# Shaping a minibinder to an acyl carrier protein

The target, an acyl carrier protein from an unclassified Streptomyces: MTQSGWPDAFERIVRAHATALTDEDALEPQAALFDLGLDSLGMISLLVDVEVEFGVTLPQDALGAETFATPERLWNAVGAASHGE

The starting 63-residue minibinder: SPRLREKLIRELSRLVLKELRPELKRIAAEFKADPKYGGEEWVFPFLPEARSIIRQRAAEKLQ

The target's site combined hydrophobic residues, including Phe34, Leu41, Ile44 and Leu63, with acidic ones such as Asp49 and Glu51. The binder met it with two helices and their connecting loop. All structures and outcomes here were computed, and no affinity was measured. Each mutant was built on and compared with the template, the best design up to that point.

## The acidic patch and the binder's loop

The first mutant combined R14F and R55K. Binder Arg14 had formed a salt bridge with target Asp49 and touched Val52, while binder Arg55 paired with target Glu51 and hydrogen-bonded to Thr57. In silico, affinity fell far below the template's. Lys55 kept its salt bridge but lost the hydrogen bond, and Phe14 merely rested against Asp49. The lost charge pair was a likely cause, though either replacement could have contributed.

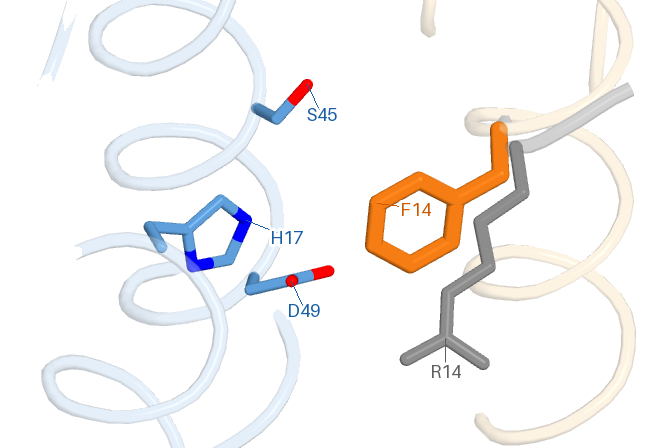
R14F near target His17, Ser45 and Asp49, with the old binder overlaid on the new pose (old side chain gray, new orange, target blue). These views use one predicted model apiece and draw its polar contacts as dashes; the discussion ignores those that don't recur across predictions.

E40V replaced a loop glutamate that touched target Phe34 and Asp39 and hydrogen-bonded to Ser40. Computationally, this mutant bound less well than the template. Valine packed against those residues and Met43 but made no hydrogen bonds, so the added nonpolar contact apparently did not make up for them.

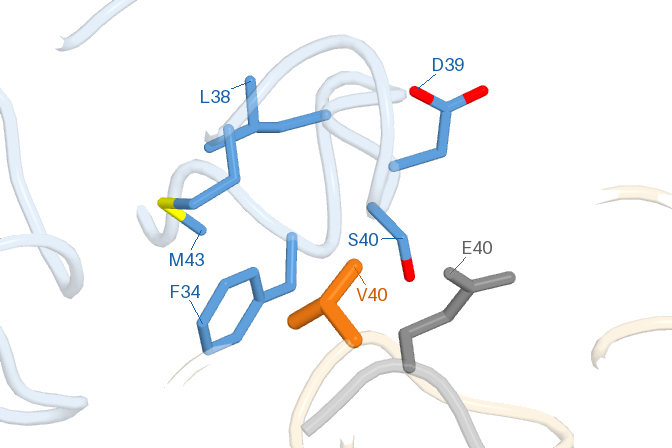
E40V with target Phe34, Leu38, Asp39, Ser40 and Met43.

R14V changed only the arginine paired with target Asp49. Predicted affinity was greatly diminished. The short valine hardly reached target Val48, Asp49 or Val52, suggesting that this position needed length and positive charge.

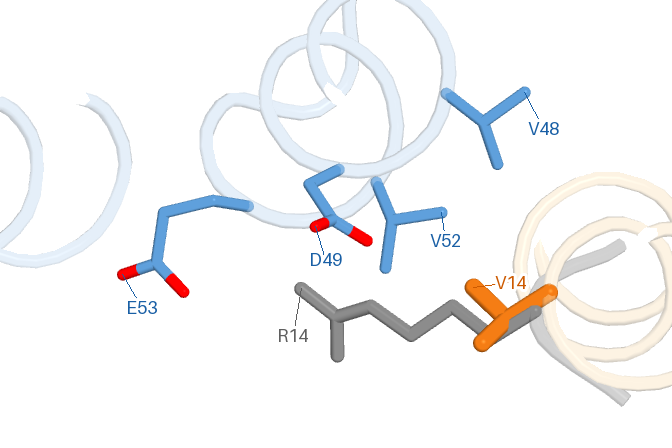
R14V with target Val48, Asp49, Val52 and Glu53.

K32A and E40R came together. Binder Lys32 had no stable target contact, whereas Glu40 held the hydrogen bonds to target Ser40. The computed verdict was strongly beneficial, and this mutant became the template. Ala32 also made no stable contact, and Arg40 kept only the packing on Phe34. Elsewhere, binder Glu6 and Arg10 gained hydrogen bonds to target Thr57 and the Gly55 backbone. A positive charge may have suited this acidic target, but Arg40 formed no salt bridge, and neither replacement could be credited alone.

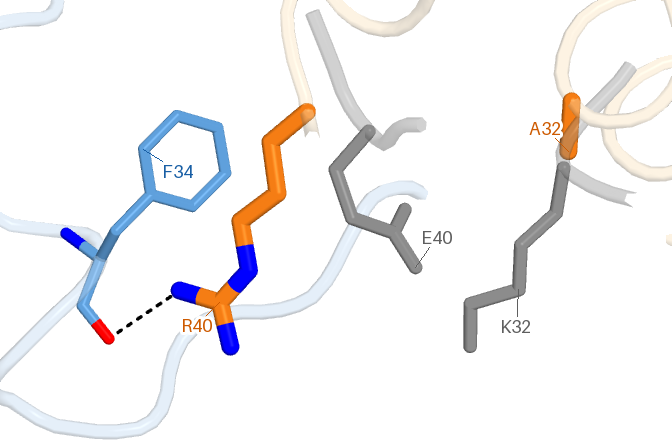
E40R and K32A with target Phe34, the old binder overlaid on the new pose.

The next mutant carried E11M and R40F. Binder Glu11 had only grazed target Val52, and Arg40 lay against Phe34. It was predicted to bind far more loosely than the template. Met11 remained peripheral, while Phe40 touched target Phe34, Ser40 and Met43, and the bond from binder Glu6 to Thr57 disappeared. As with valine, wider hydrophobic contact at position 40 did not appear to help, although E11M clouded the comparison.

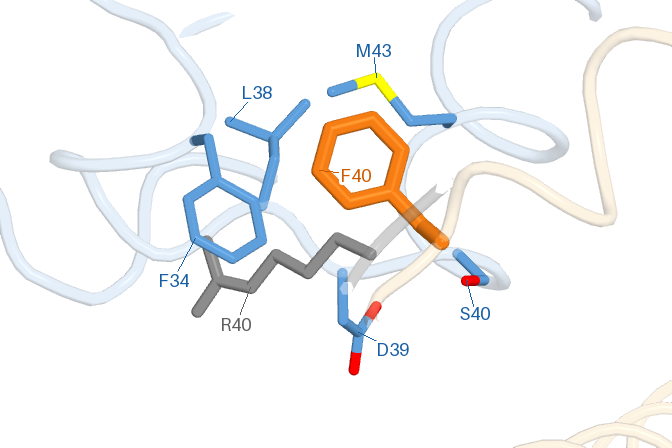
R40F with target Phe34, Leu38, Asp39, Ser40 and Met43, the old binder overlaid on the new pose.

## Helix 2 and the surface around target Leu63

R51H replaced a well-connected arginine in helix 2. It had packed on target Ile44, Leu47 and Leu63, formed a salt bridge with Glu51, and hydrogen-bonded to Gln60 and the Leu58 backbone. In silico, affinity improved, and R51H joined the template. Histidine packed on target Leu47, Glu51 and Leu63 and hydrogen-bonded to Glu51 and Gln60. The salt bridge was evidently dispensable, perhaps because a less charged side chain suited this partly greasy spot.

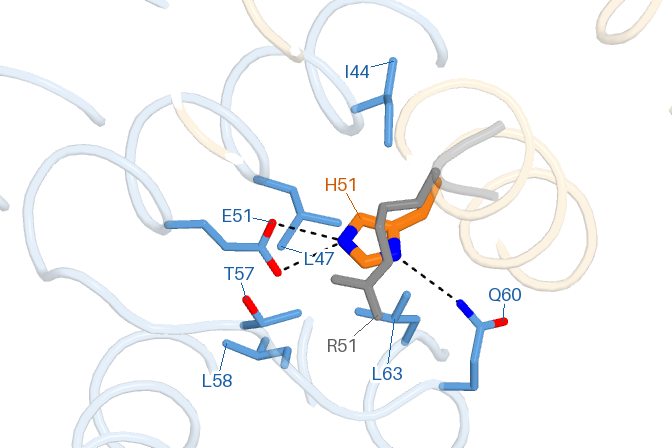
R51H with target Ile44, Leu47, Glu51, Thr57, Leu58, Gln60 and Leu63.

E11N and I54E altered the binder's marginal contact with target Val52 and its packing on target Ile44, respectively. Computationally, this mutant bound far worse than the template. No reliable pose emerged, so its contacts could not be read. Placing a carboxylate against hydrophobic Ile44 was a plausible cause.

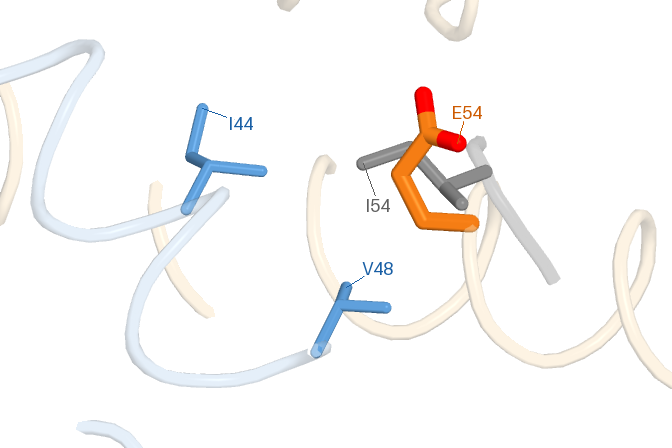
I54E with target Ile44 and Val48.

P48K replaced a helix 2 proline that rested on target Leu63. Predicted affinity rose, and the replacement was carried forward. Lys48 packed on Gln60 and Leu63, and its backbone hydrogen-bonded to Gln60. Proline lacks a backbone NH, so supplying that donor may have explained the gain.

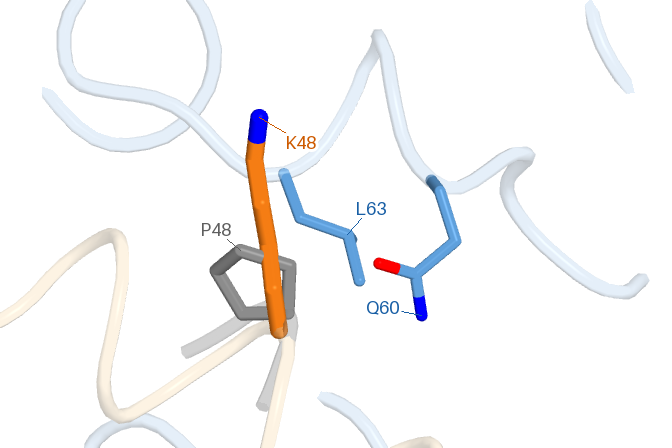
P48K with target Gln60 and Leu63.

L47A was paired with H51Q. Binder Leu47 had packed on target Met43, Ile44 and Phe68, while His51 touched target Leu47 and Leu63 and hydrogen-bonded to Glu51. The computed verdict was detrimental. Ala47 scarcely reached the target, and Gln51 touched Leu63 and bonded to Gln60 and the Leu58 backbone instead of Glu51. Lost leucine packing was a likely cost, though the two effects were not separated.

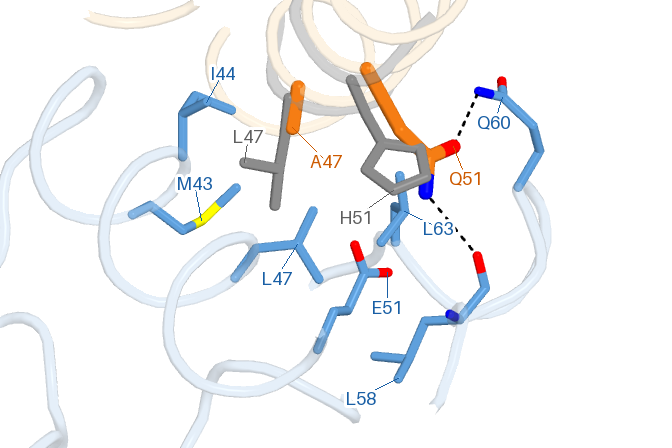
H51Q and L47A with target Met43, Ile44, Leu47, Glu51, Leu58, Gln60 and Leu63.

## Both helices, from target Leu41 to Gln60

R14E and R21L replaced the helix 1 arginines that paired with target Asp49 and packed on target Leu41, respectively. The mutant was predicted to bind more loosely than the template. Glu14 put a negative charge near Asp49, and Leu21 found no lasting contact. Repulsion and lost packing could both have played a part.

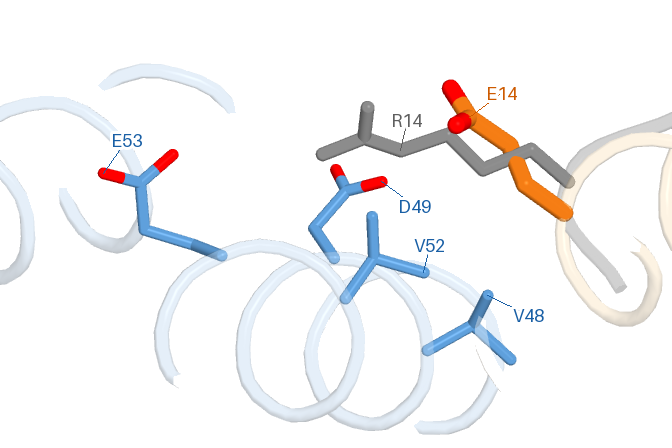
R14E with target Val48, Asp49, Val52 and Glu53.

H51M removed the histidine that hydrogen-bonded to target Glu51 and packed beside it. In silico, affinity was on par with the template's, and histidine stayed. Methionine packed on target Leu47, Val48 and Leu63 without a hydrogen bond. Nonpolar contact therefore seemed able to substitute for polar contact here.

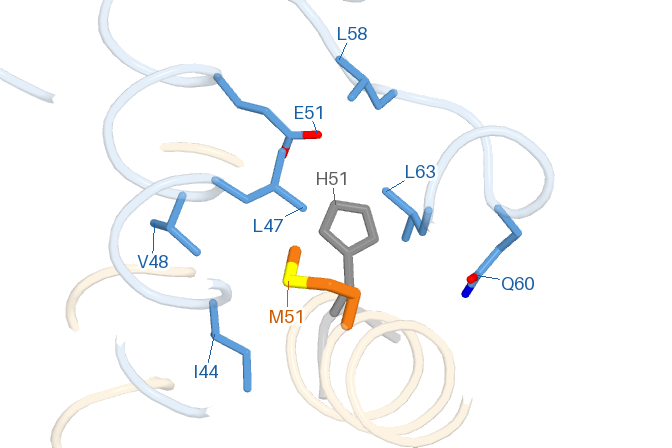
H51M with target Ile44, Leu47, Val48, Glu51, Leu58, Gln60 and Leu63.

R21A shortened the binder arginine lying on target Leu41. Computationally, this mutant bound less favorably than the template. Alanine left Leu41 and only brushed target Val48 and Val52, while binder Ile54 lost its packing on Ile44. The long arginine may have helped to seat the binder.

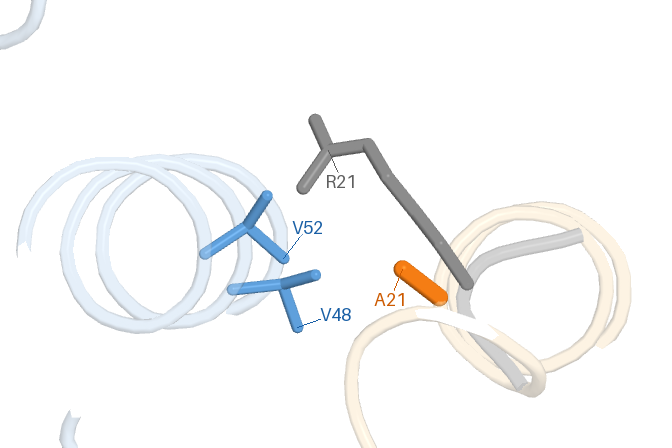
R21A with target Val48 and Val52, the old binder overlaid on the new pose.

K48Q replaced the lysine that packed on target Gln60 and Leu63 and bonded to Gln60 through its backbone. Predicted affinity was retained, and the template stood. Glutamine kept these contacts and added hydrogen bonds to both residues' backbones. Lysine's charge thus appeared unnecessary.

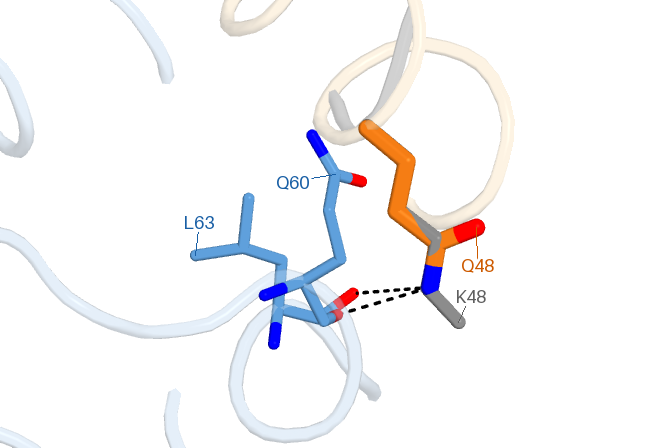
K48Q with target Gln60 and Leu63.

K25I changed another helix 1 residue resting on target Leu41. The computed effect was inconsequential, and it was not adopted. Isoleucine made the same contact, suggesting that lysine had contributed mainly its hydrocarbon stem.

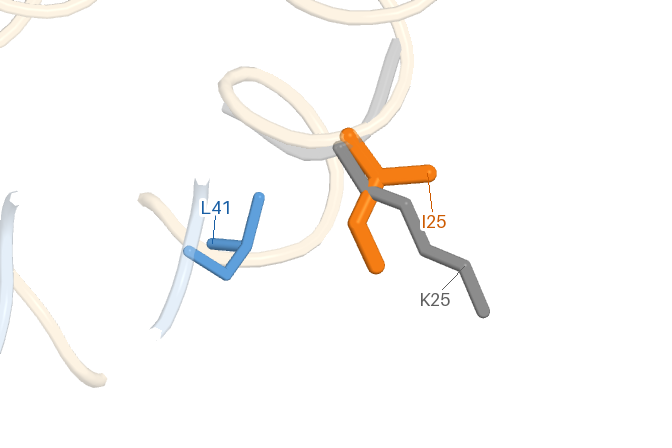
K25I with target Leu41.

R21K and I54E replaced binder residues packed on target Leu41 and Ile44, respectively. This mutant was predicted to bind far more loosely than the template. Neither new side chain held a stable contact, although lysine preserved the charge. Both mutants carrying I54E fared very poorly, which cast suspicion on the glutamate without isolating it.

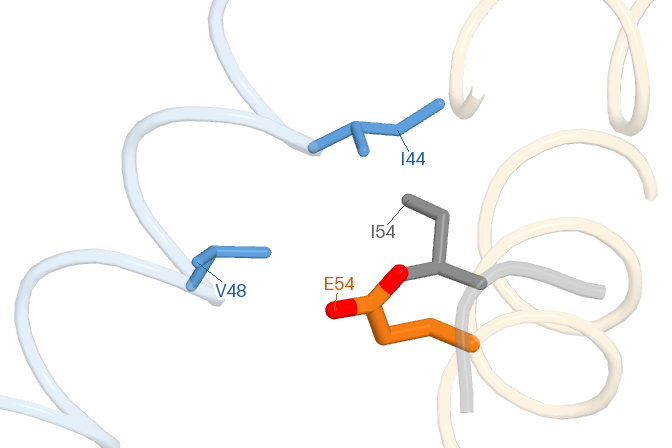
I54E with target Ile44 and Val48.

K48R exchanged the lysine beside target Gln60 and Leu63 for another cation. In silico, affinity matched the template's, and lysine stayed. Arginine kept the packing and the backbone bond to Gln60, adding a bond to the Leu63 backbone. Since lysine, glutamine and arginine performed alike, their shared backbone bond and packing probably mattered more than their tips.

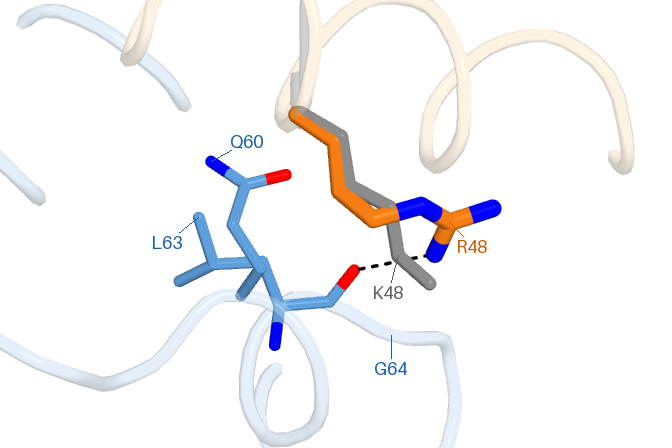
K48R with target Gln60, Leu63 and Gly64.

## The interface as a whole

The best design carried K32A, E40R, P48K and R51H. Its interface was modelled with confidence, and it was predicted to bind far better than the starting design.

Its sequence: SPRLREKLIRELSRLVLKELRPELKRIAAEFAADPKYGGREWVFPFLKEAHSIIRQRAAEKLQ

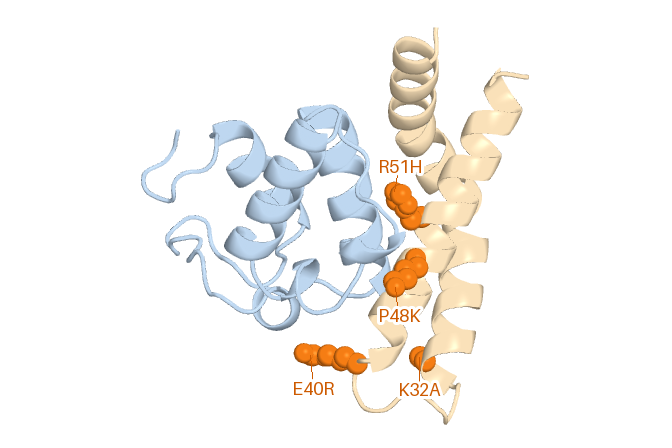
The final complex, with the target pale blue, the binder pale orange and the changed side chains as orange spheres.

On helix 1, the predictions favored Arg14 opposite target Asp49 and Arg21 across target Leu41, while position 25 accepted lysine or isoleucine. In the loop, they favored Arg40 beside target Phe34, at least in company with Ala32.

On helix 2, they favored keeping hydrophobic Leu47 and Ile54 against target Ile44, although neither was changed alone. Binder Val43 and Phe44 covered target Phe34 but went untested. Position 48 did best with a long non-proline residue whose backbone could bond to target Gln60, and position 51 with histidine or methionine against target Leu47 and Leu63.

The predictions argued against losing the positive charge at binder position 14 or shortening Arg21, and more tentatively against hydrophobic residues at 40, alanine at 47 and an acid at 54.